# Side-chain changes in a minibinder against a bacterial mRNA interferase

The target was a bacterial mRNA interferase.

Target sequence: MNRGDIYWIDLNPTTGSEINKQRPCVLVGATPINQARHTVIVVPLSTSAKARPPITISVSCLNKNVTAICDQIRTVDKSRLKGFIGPLSDKDLNALDEGLRQVLSL

Starting minibinder sequence: NPYSEEGLTAAERNARQTAIISLGEKALEYLKKGRPRLARELIRKAQLLAKYSTDEDFKEQAVAWLEIIKKMVEEALAQ

In silico complex, binder last:
């Protein structure tokens, strides 16, 4: 489970405007932490959201442009990971990192 | 239409999404085990279920994912 890897994740249950249901999500926690703990830190990907940097970032997943919703970063239990999809490119991971710095005020 | 999501609860729709992902994952396992004909049958079922998903975000991403797996199955069968 490497940083930048994309998995199918069960995001239910949720409330309000939180992204729910089964969605591809990017692992954004450090790889050693992903390996050592029962939870991982993820950012969901959406086809319906439009990218509006820095909060939402356009990335490529499954040869399609999708939107990483950086302000919906969350921790999930590893049991919610349902299937491996593939890694983000280095370019897209760098863009995602910049979006995360902005939404987290780092 | 046994695949329609009309009348399904939110929990039932989520269970279908889980089933689609599970079928795709199991097809990949059968590919690794050198069983591409079994993988093909699982992908056909997964694609059929995904076609009728009313969650357009999930459907778009699931269809793309399953198509990649289908191509892997077709390549394995051509060898």
């Amino acid at each position: 489970m490497n940083r930048g890897d994309i998995y199918w994740i069960d995001l239910n249950p949720t409330t309000g405007s939180e992204i729910n249901k089964q969605r591809p999500c990017v692992l954004v926690g450090a790889t050693p932490i992903n390996q050592a703990r029962h939870t991982v830190i993820v950012v969901p990907l959406s086809t319906s959201a439009k990218a509006r940097p820095p909060i939402t970032i356009s990335v490529s997943c499954l040869n399609k442009n999708v939107t990483a919703i950086c302000d919906q970063i969350r921790t999930v239990d590893k049991s919610r990971l349902k299937g491996f999809i593939g890694p983000l490119s280095d370019k897209d991971l760098n863009a995602l990192d910049e979006g995360l710095r902005q939404v987290l005020s780092l | 239409n046994p695949y329609s999501e009309e009348g399904l609860t939110a929990a039932e729709r989520n269970a279908r999404q889980t089933a689609i992902i599970s079928l795709g994952e199991k097809a990949l396992e059968y590919l690794k085990k050198g069983r591409p004909r079994l993988a093909r049958e699982l992908i056909r079922k997964a694609q059929l279920l995904a076609k009728y998903s009313t969650d357009e975000d999930f459907k778009e991403q699931a269809v793309a994912w399953l198509e990649i797996i289908k191509k892997m199955v077709e390549e394995a069968l051509a060898q």

All structures and binding effects described here were predicted by computation, and none was measured in a laboratory.

1. The first mutant carried D57Q/W65K, both in binder helix 3. Asp57 had formed a salt bridge with target Arg23 and hydrogen bonds with target Ser46 and Thr47, while Trp65 had rested against target Trp8, Leu62 and Ile85. The pair was predicted to be highly unfavorable for binding. The mutant could not be placed reliably on the target. Replacing an aromatic ring with a charge beside nonpolar residues was a plausible cause, but the two effects could not be separated. The starting design was kept.

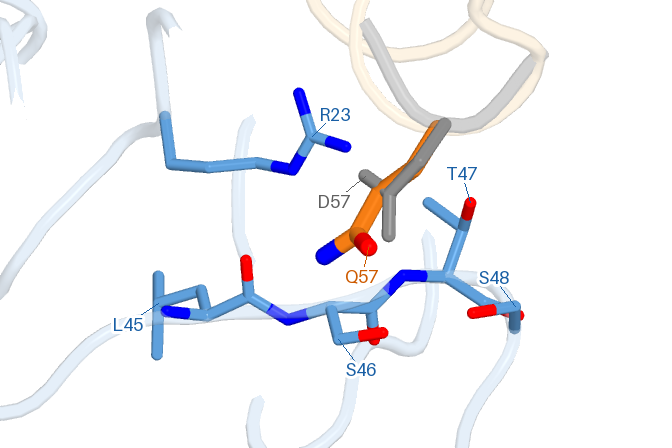
D57Q laid onto the earlier design's pose, with the old side chain in gray, the new one in orange, and target residues including Arg23, Ser46 and Thr47 in blue. Dashes in these pictures mark polar contacts in a single prediction; the description keeps to bonds found in a majority of the models.

2. S22K replaced a serine in binder helix 1 that had no consistent contact with the target. The mutant was expected to bind about as tightly as the starting design. Lys22 found no regular partner either, although binder Asn14 gained a hydrogen bond to target Asp10. The position probably lay outside the interface, and the change was not retained.

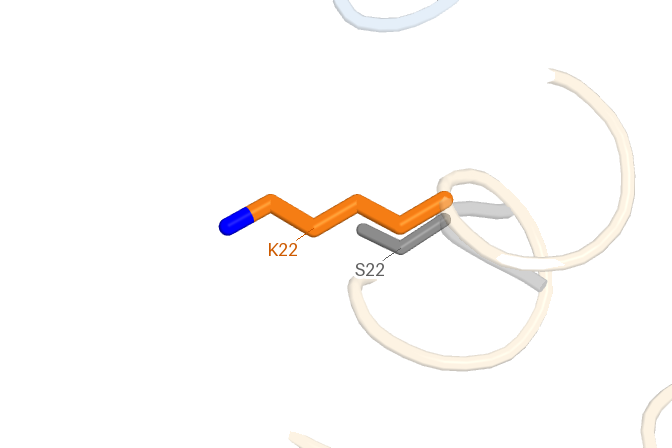
S22K, with no target residue near enough to be drawn.

3. A64S added a hydroxyl to a helix 3 alanine that lay against target Leu62. With this change, recognition of the target was predicted to continue essentially unaltered. Ser64 kept that contact and formed a hydrogen bond to target Lys64, while binder Glu60 stopped packing against the same lysine. The gain and loss may have offset each other, and Ala64 stayed.

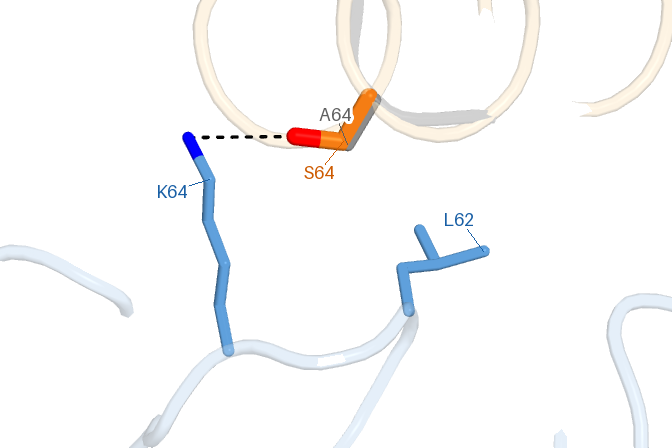
A64S beside target Leu62 and Lys64.

4. Q61R/W65E put two charges into helix 3. Binder Gln61 had touched target Trp8, Pro24 and Thr47 and hydrogen-bonded to the backbone of target Leu45; binder Trp65 had covered target Trp8, Leu62 and Ile85. The computed effect on binding was a large decrease. No dependable arrangement of the complex emerged. Charged groups are costly to remove from water, so this largely nonpolar surface probably suited them poorly, although neither change could be blamed individually. The starting design remained the best design so far.

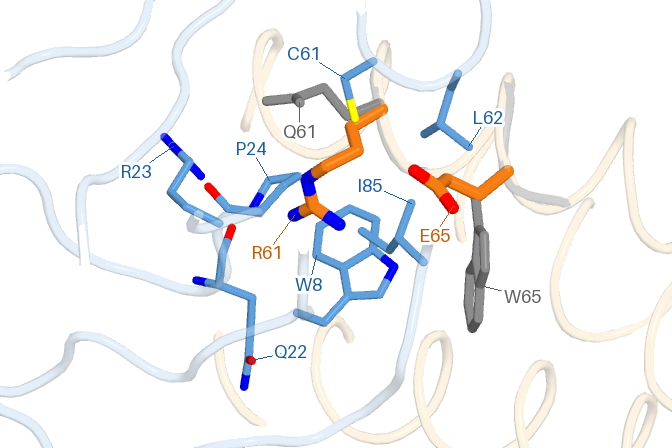
Q61R/W65E laid onto the earlier design's pose, near target Trp8, Pro24, Leu62 and Ile85.

5. Q17R changed a helix 1 glutamine that had packed against target Gln22 and hydrogen-bonded to its backbone. The modelled consequence for complex formation was negligible. Arg17 still hydrogen-bonded to that residue, as binder Asn14 now did, and binder Asp55 gained a salt bridge to target Lys21. However, binder Asp57 lost its packing against target Arg23 and its hydrogen bond to target Ser46. The contacts seemed to have been rearranged without net benefit, and Gln17 was kept.

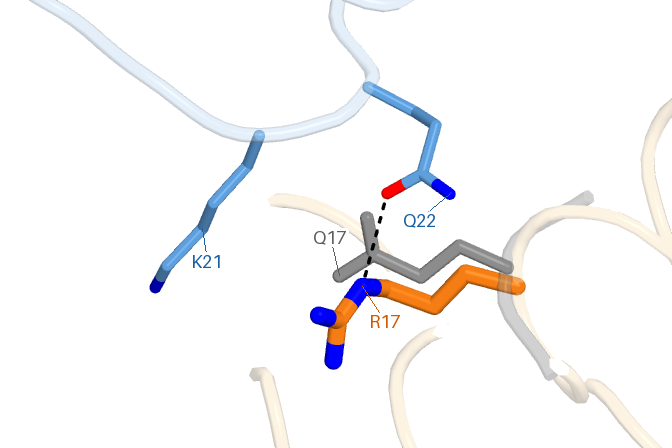
Q17R with target Lys21 and Gln22.

6. D57E/W65Y lengthened the binder acid that engaged target Arg23, Ser46 and Thr47, and exchanged the aromatic residue lying on target Trp8, Leu62 and Ile85. Taken as a whole, the mutant was predicted to bind more tightly than the best design so far. Glu57 kept the salt bridge and the hydrogen bond to the Thr47 backbone but lost Ser46, while Tyr65 kept Trp8 and Leu62 but lost Ile85. Elsewhere, binder Asn14 gained hydrogen bonds to target Asp10 and Gln22. A small shift in the binder's seating may have helped, but neither change could be credited alone. Both were carried forward.

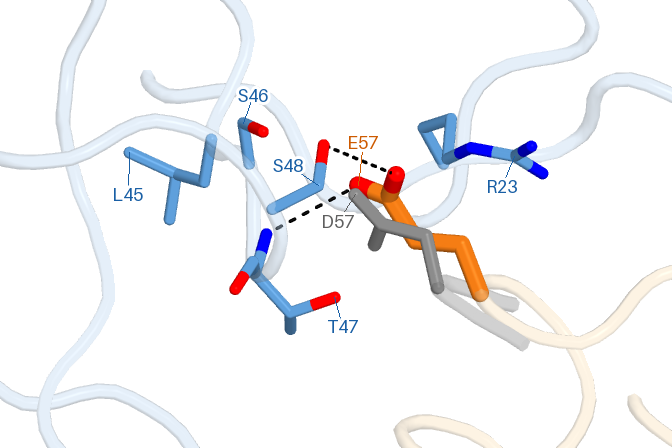
D57E near target Arg23, Ser46 and Thr47.

7. N14Y/I21V altered two positions in helix 1. Asn14 had hydrogen-bonded to target Asp10, Asn12 and Gln22 and touched target Asn20; Ile21 had fitted against target Trp8, Gln22 and Lys82. The combination was computed to be strongly unfavorable for binding. The binder no longer had a well-defined position on the target. A bulky ring may have disturbed the polar network while the shorter valine weakened the packing, but their shares were unresolved. Both changes were discarded.

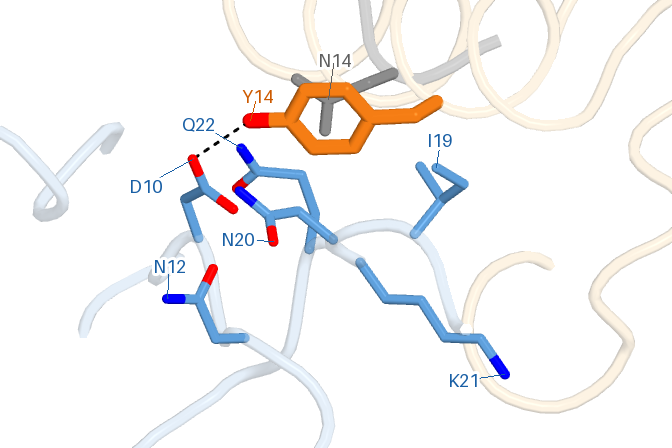
N14Y among target Asp10, Asn12, Asn20 and Gln22.

8. A10V/Y65P changed Ala10 in helix 1, whose backbone had hydrogen-bonded to target Asn20, and Tyr65 in helix 3, which had lain on target Trp8 and Leu62. The mutant was expected to bind more weakly than the best design so far. Val10 only grazed target Ile19, and Pro65 retained just Leu62. Binder Ile21, Glu25 and Glu57 also lost packing against target Gln22, Gly83 and Thr47, respectively. Proline lacks both an aromatic ring and the backbone NH that a helix uses, making it a likely but unproven cause. Neither change was kept.

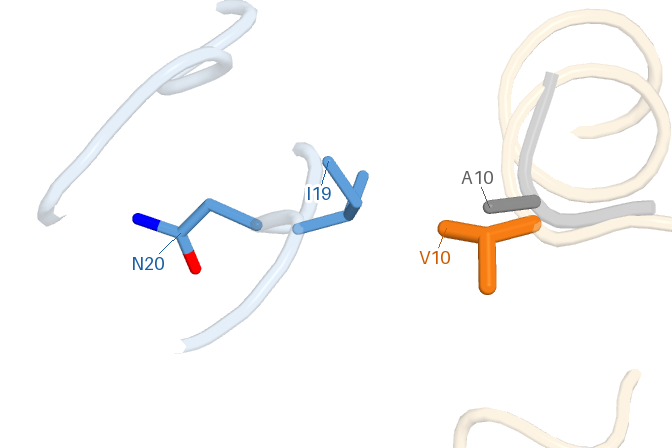
A10V beside target Ile19 and Asn20.

9. A62F placed a large ring in helix 3, where alanine had touched target Trp8. With this change, recognition of the target was predicted to deteriorate sharply. Phe62 still met Trp8 but found no additional partner, and binder Phe58 lost contact with target Gln22. The site probably had room for little more than a methyl group, so Ala62 stayed.

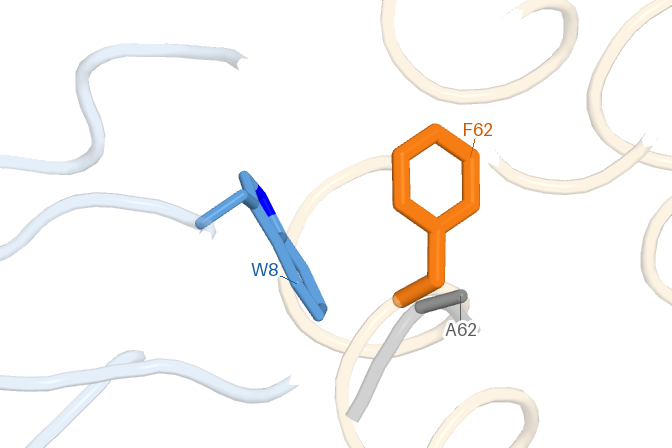
A62F next to target Trp8.

10. E25R reversed the charge of a helix 1 residue that had rested against target Gly83. The computed effect on binding was an increase. Arg25 made only marginal contact with target Lys82, while binder Tyr65 gained packing against target Ile85. The local contacts did not explain the result, particularly since arginine and lysine carry like charges. E25R joined D57E/W65Y in the best design so far.

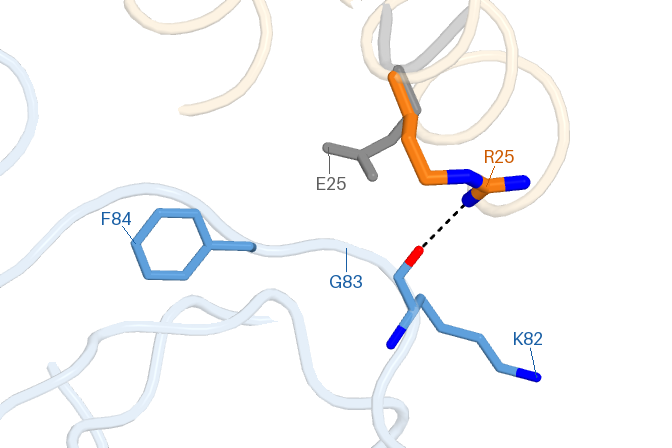
E25R with target Lys82, Gly83 and Phe84.

11. I21Q substituted a polar amide for the helix 1 isoleucine that sat against target Trp8, Gln22 and Lys82. The modelled consequence for complex formation was a large loss. No trustworthy bound structure was obtained, so new contacts could not be assigned. Because the change was made alone, it suggested that nonpolar packing here helped to anchor helix 1. Ile21 was retained.

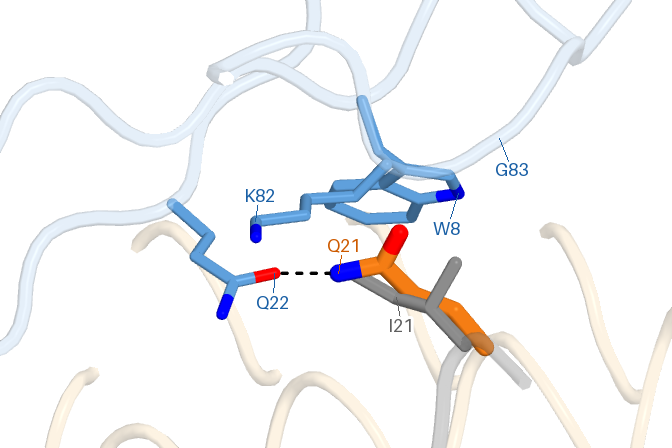
I21Q near target Trp8, Gln22, Lys82 and Gly83.

12. E57A truncated the helix 3 glutamate that had packed against target Arg23, Ser46 and Thr47, with a salt bridge to the arginine and a hydrogen bond to the threonine backbone. Taken alone, the change was predicted to leave binding weaker than in the best design so far. Ala57 scarcely reached Arg23 and Thr47, and binder Glu60 lost its hydrogen bond to target Thr47. A methyl group was probably too small to engage this polar patch, and Glu57 was kept.

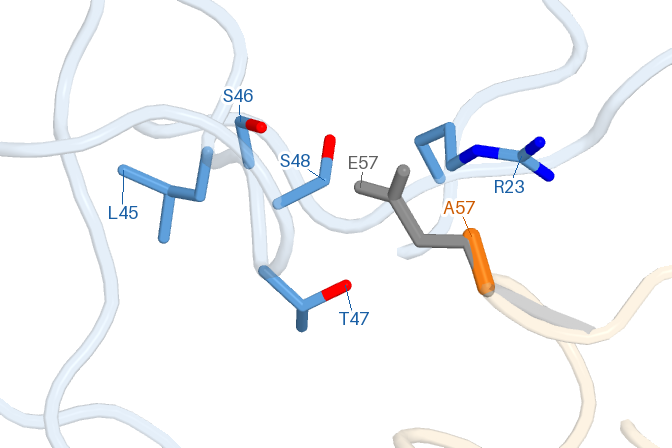
E57A with target Arg23, Ser46 and Thr47.

13. Q61F introduced an aromatic ring in helix 3, where glutamine had contacted target Trp8, Pro24 and Thr47. The change was predicted to be favorable for binding. Phe61 kept those partners and also reached target Arg23, Leu45, Ser46 and Val66. Binder Ala62 lost contact with target Trp8, as did binder Tyr65 with target Ile85. The ring apparently filled a largely nonpolar hollow well enough to outweigh these losses. Q61F was carried forward with E25R/D57E/W65Y.

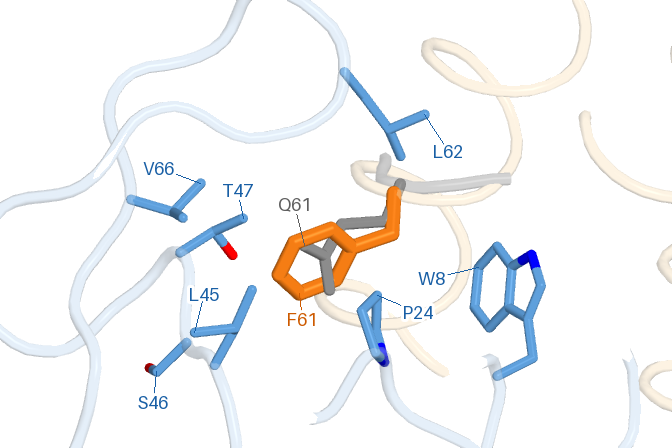
Q61F among target Trp8, Pro24, Leu45, Thr47 and Val66.

14. A10I enlarged the helix 1 alanine whose backbone had hydrogen-bonded to target Asn20. The mutant was expected to bind about as tightly as the best design so far. Ile10 packed against Asn20 in place of the hydrogen bond, which suggested a roughly even exchange of one modest interaction for another. The change was not adopted.

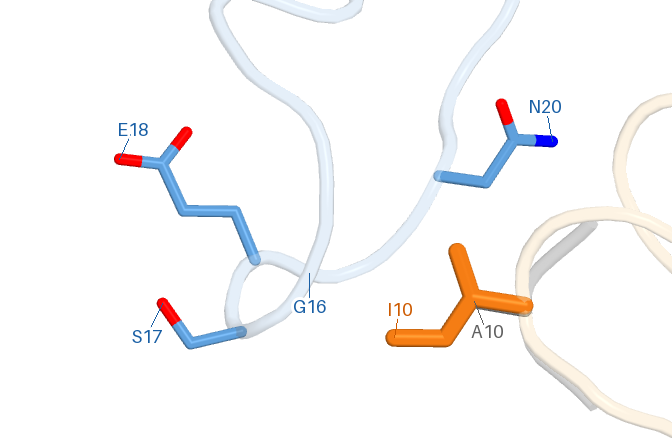
A10I near target Gly16, Ser17, Glu18 and Asn20.

15. I21E placed an acid in helix 1, where isoleucine had packed against target Trp8, Gln22 and Lys82. With this change, recognition of the target was predicted to deteriorate. Glu21 still touched Trp8 and Lys82 and added a hydrogen bond to the backbone of target Gly83, but lost Gln22. Binder Ala10 lost its hydrogen bond to target Asn20, and binder Asn14 lost its bond to target Asp10 and its backbone bond to target Gln22. As with glutamine, a polar side chain seemed a poor substitute beside the target's tryptophan, and Ile21 stayed.

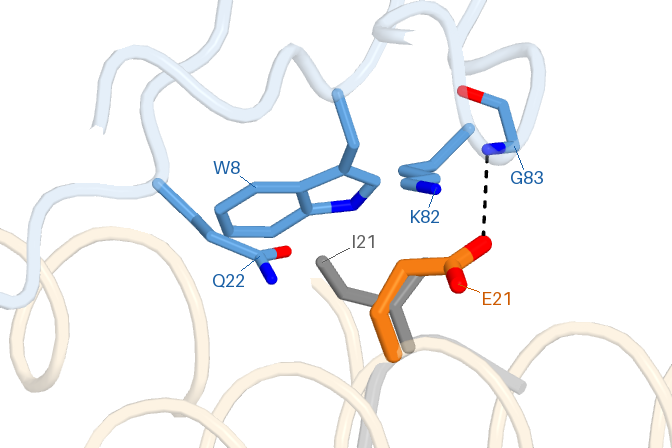
I21E with target Trp8, Gln22, Lys82 and Gly83.

16. E60D shortened a helix 3 acid that had packed against and hydrogen-bonded to target Thr47. The computed effect on binding was essentially nil. Asp60 preserved both interactions, and binder Glu57 gained a contact with target Ser48. Either acid appeared long enough to reach the threonine, and Glu60 was kept.

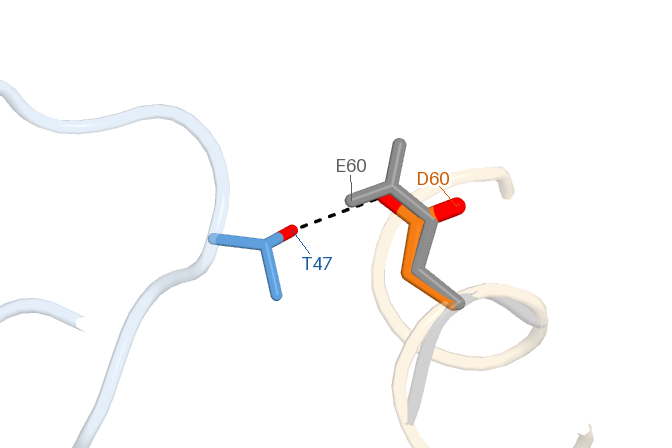
E60D beside target Thr47.

17. N14Y, now made singly, replaced the helix 1 asparagine that had hydrogen-bonded to target Asp10, Asn12 and Gln22 and touched target Asn20. The modelled consequence for complex formation was a loss. Tyr14 packed against Asp10, Asn20 and Gln22 but hydrogen-bonded only to Asp10, and binder Gln17 stopped packing against target Gln22. The added surface apparently could not replace the small amide's polar network. The penalty was milder than for N14Y/I21V, hinting that valine had contributed there, although the parent designs differed. Asn14 was retained.

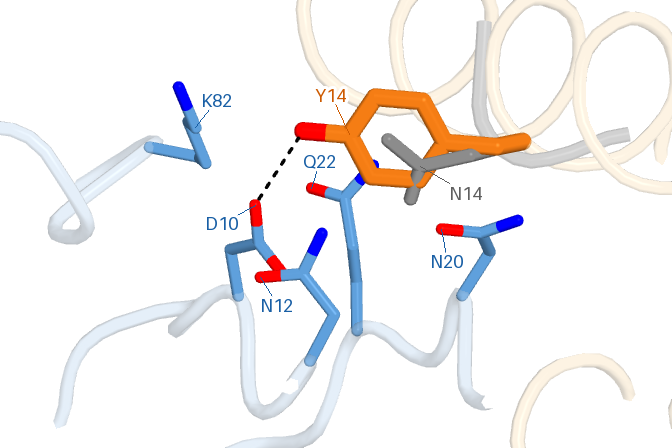
N14Y with target Asp10, Asn12, Asn20, Gln22 and Lys82.

18. E57T put a short, neutral side chain in helix 3. Glu57 had packed against target Arg23 and Ser46, formed a salt bridge with the arginine, and hydrogen-bonded to target Ser46, Ser48 and the Thr47 backbone. Taken alone, the change was predicted to leave binding about as tight as in the best design so far. Thr57 kept only the packing against Arg23. Binder Ala10 also lost its hydrogen bond to target Asn20, and binder Phe61 its contact with target Arg23. The contacts did not fully explain this tolerance, but the contrast with alanine suggested that packing against the arginine mattered more than charge. Glu57 stayed.

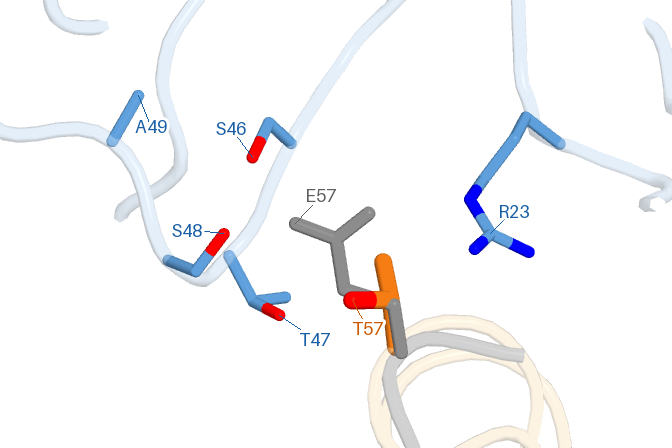
E57T near target Arg23, Ser46, Thr47 and Ser48.

The best design overall carried E25R/D57E/Q61F/W65Y. It was predicted to bind far better than the starting design, and its interface was modelled with confidence.

Final sequence: NPYSEEGLTAAERNARQTAIISLGRKALEYLKKGRPRLARELIRKAQLLAKYSTDEEFKEFAVAYLEIIKKMVEEALAQ

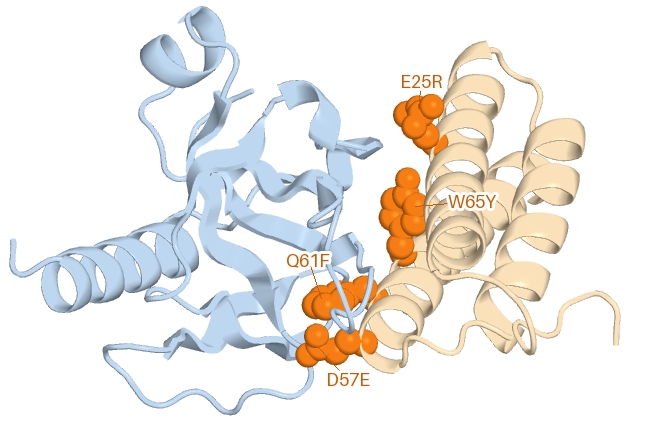
The whole final complex, with the target in pale blue, the binder in pale orange, and the side chains that differ from the start as orange spheres.

The predictions favored a binder that covered target Trp8 and its neighbors with nonpolar side chains of suitable size. Binder Ile21 served this role from helix 1, and Phe61, which outperformed glutamine, extended the packing from helix 3 across target Pro24, Leu45 and Val66. Binder Phe58 and Tyr65 also lay on the tryptophan, while binder Ala64 and Ile68 met target Leu62. An aromatic residue seemed preferable at binder position 65, although it was never changed alone, and positions 58 and 68 were untested.

Around this core, the predictions favored asparagine at binder position 14, hydrogen-bonded to target Asp10, Asn12 and Gln22. Binder position 57 appeared to need enough side chain to pack against target Arg23, with glutamate and threonine about equal. Arginine was preferred to glutamate at binder position 25 for unclear reasons, and positions 10, 17, 22, 60 and 64 tolerated the single changes tried without benefit.

The predictions argued against polar replacements for binder Ile21, a bulky ring at position 14 or 62, and truncation to alanine at position 57. On the weaker evidence of paired changes, they also disfavored a charge at position 61 or 65 and a proline at position 65.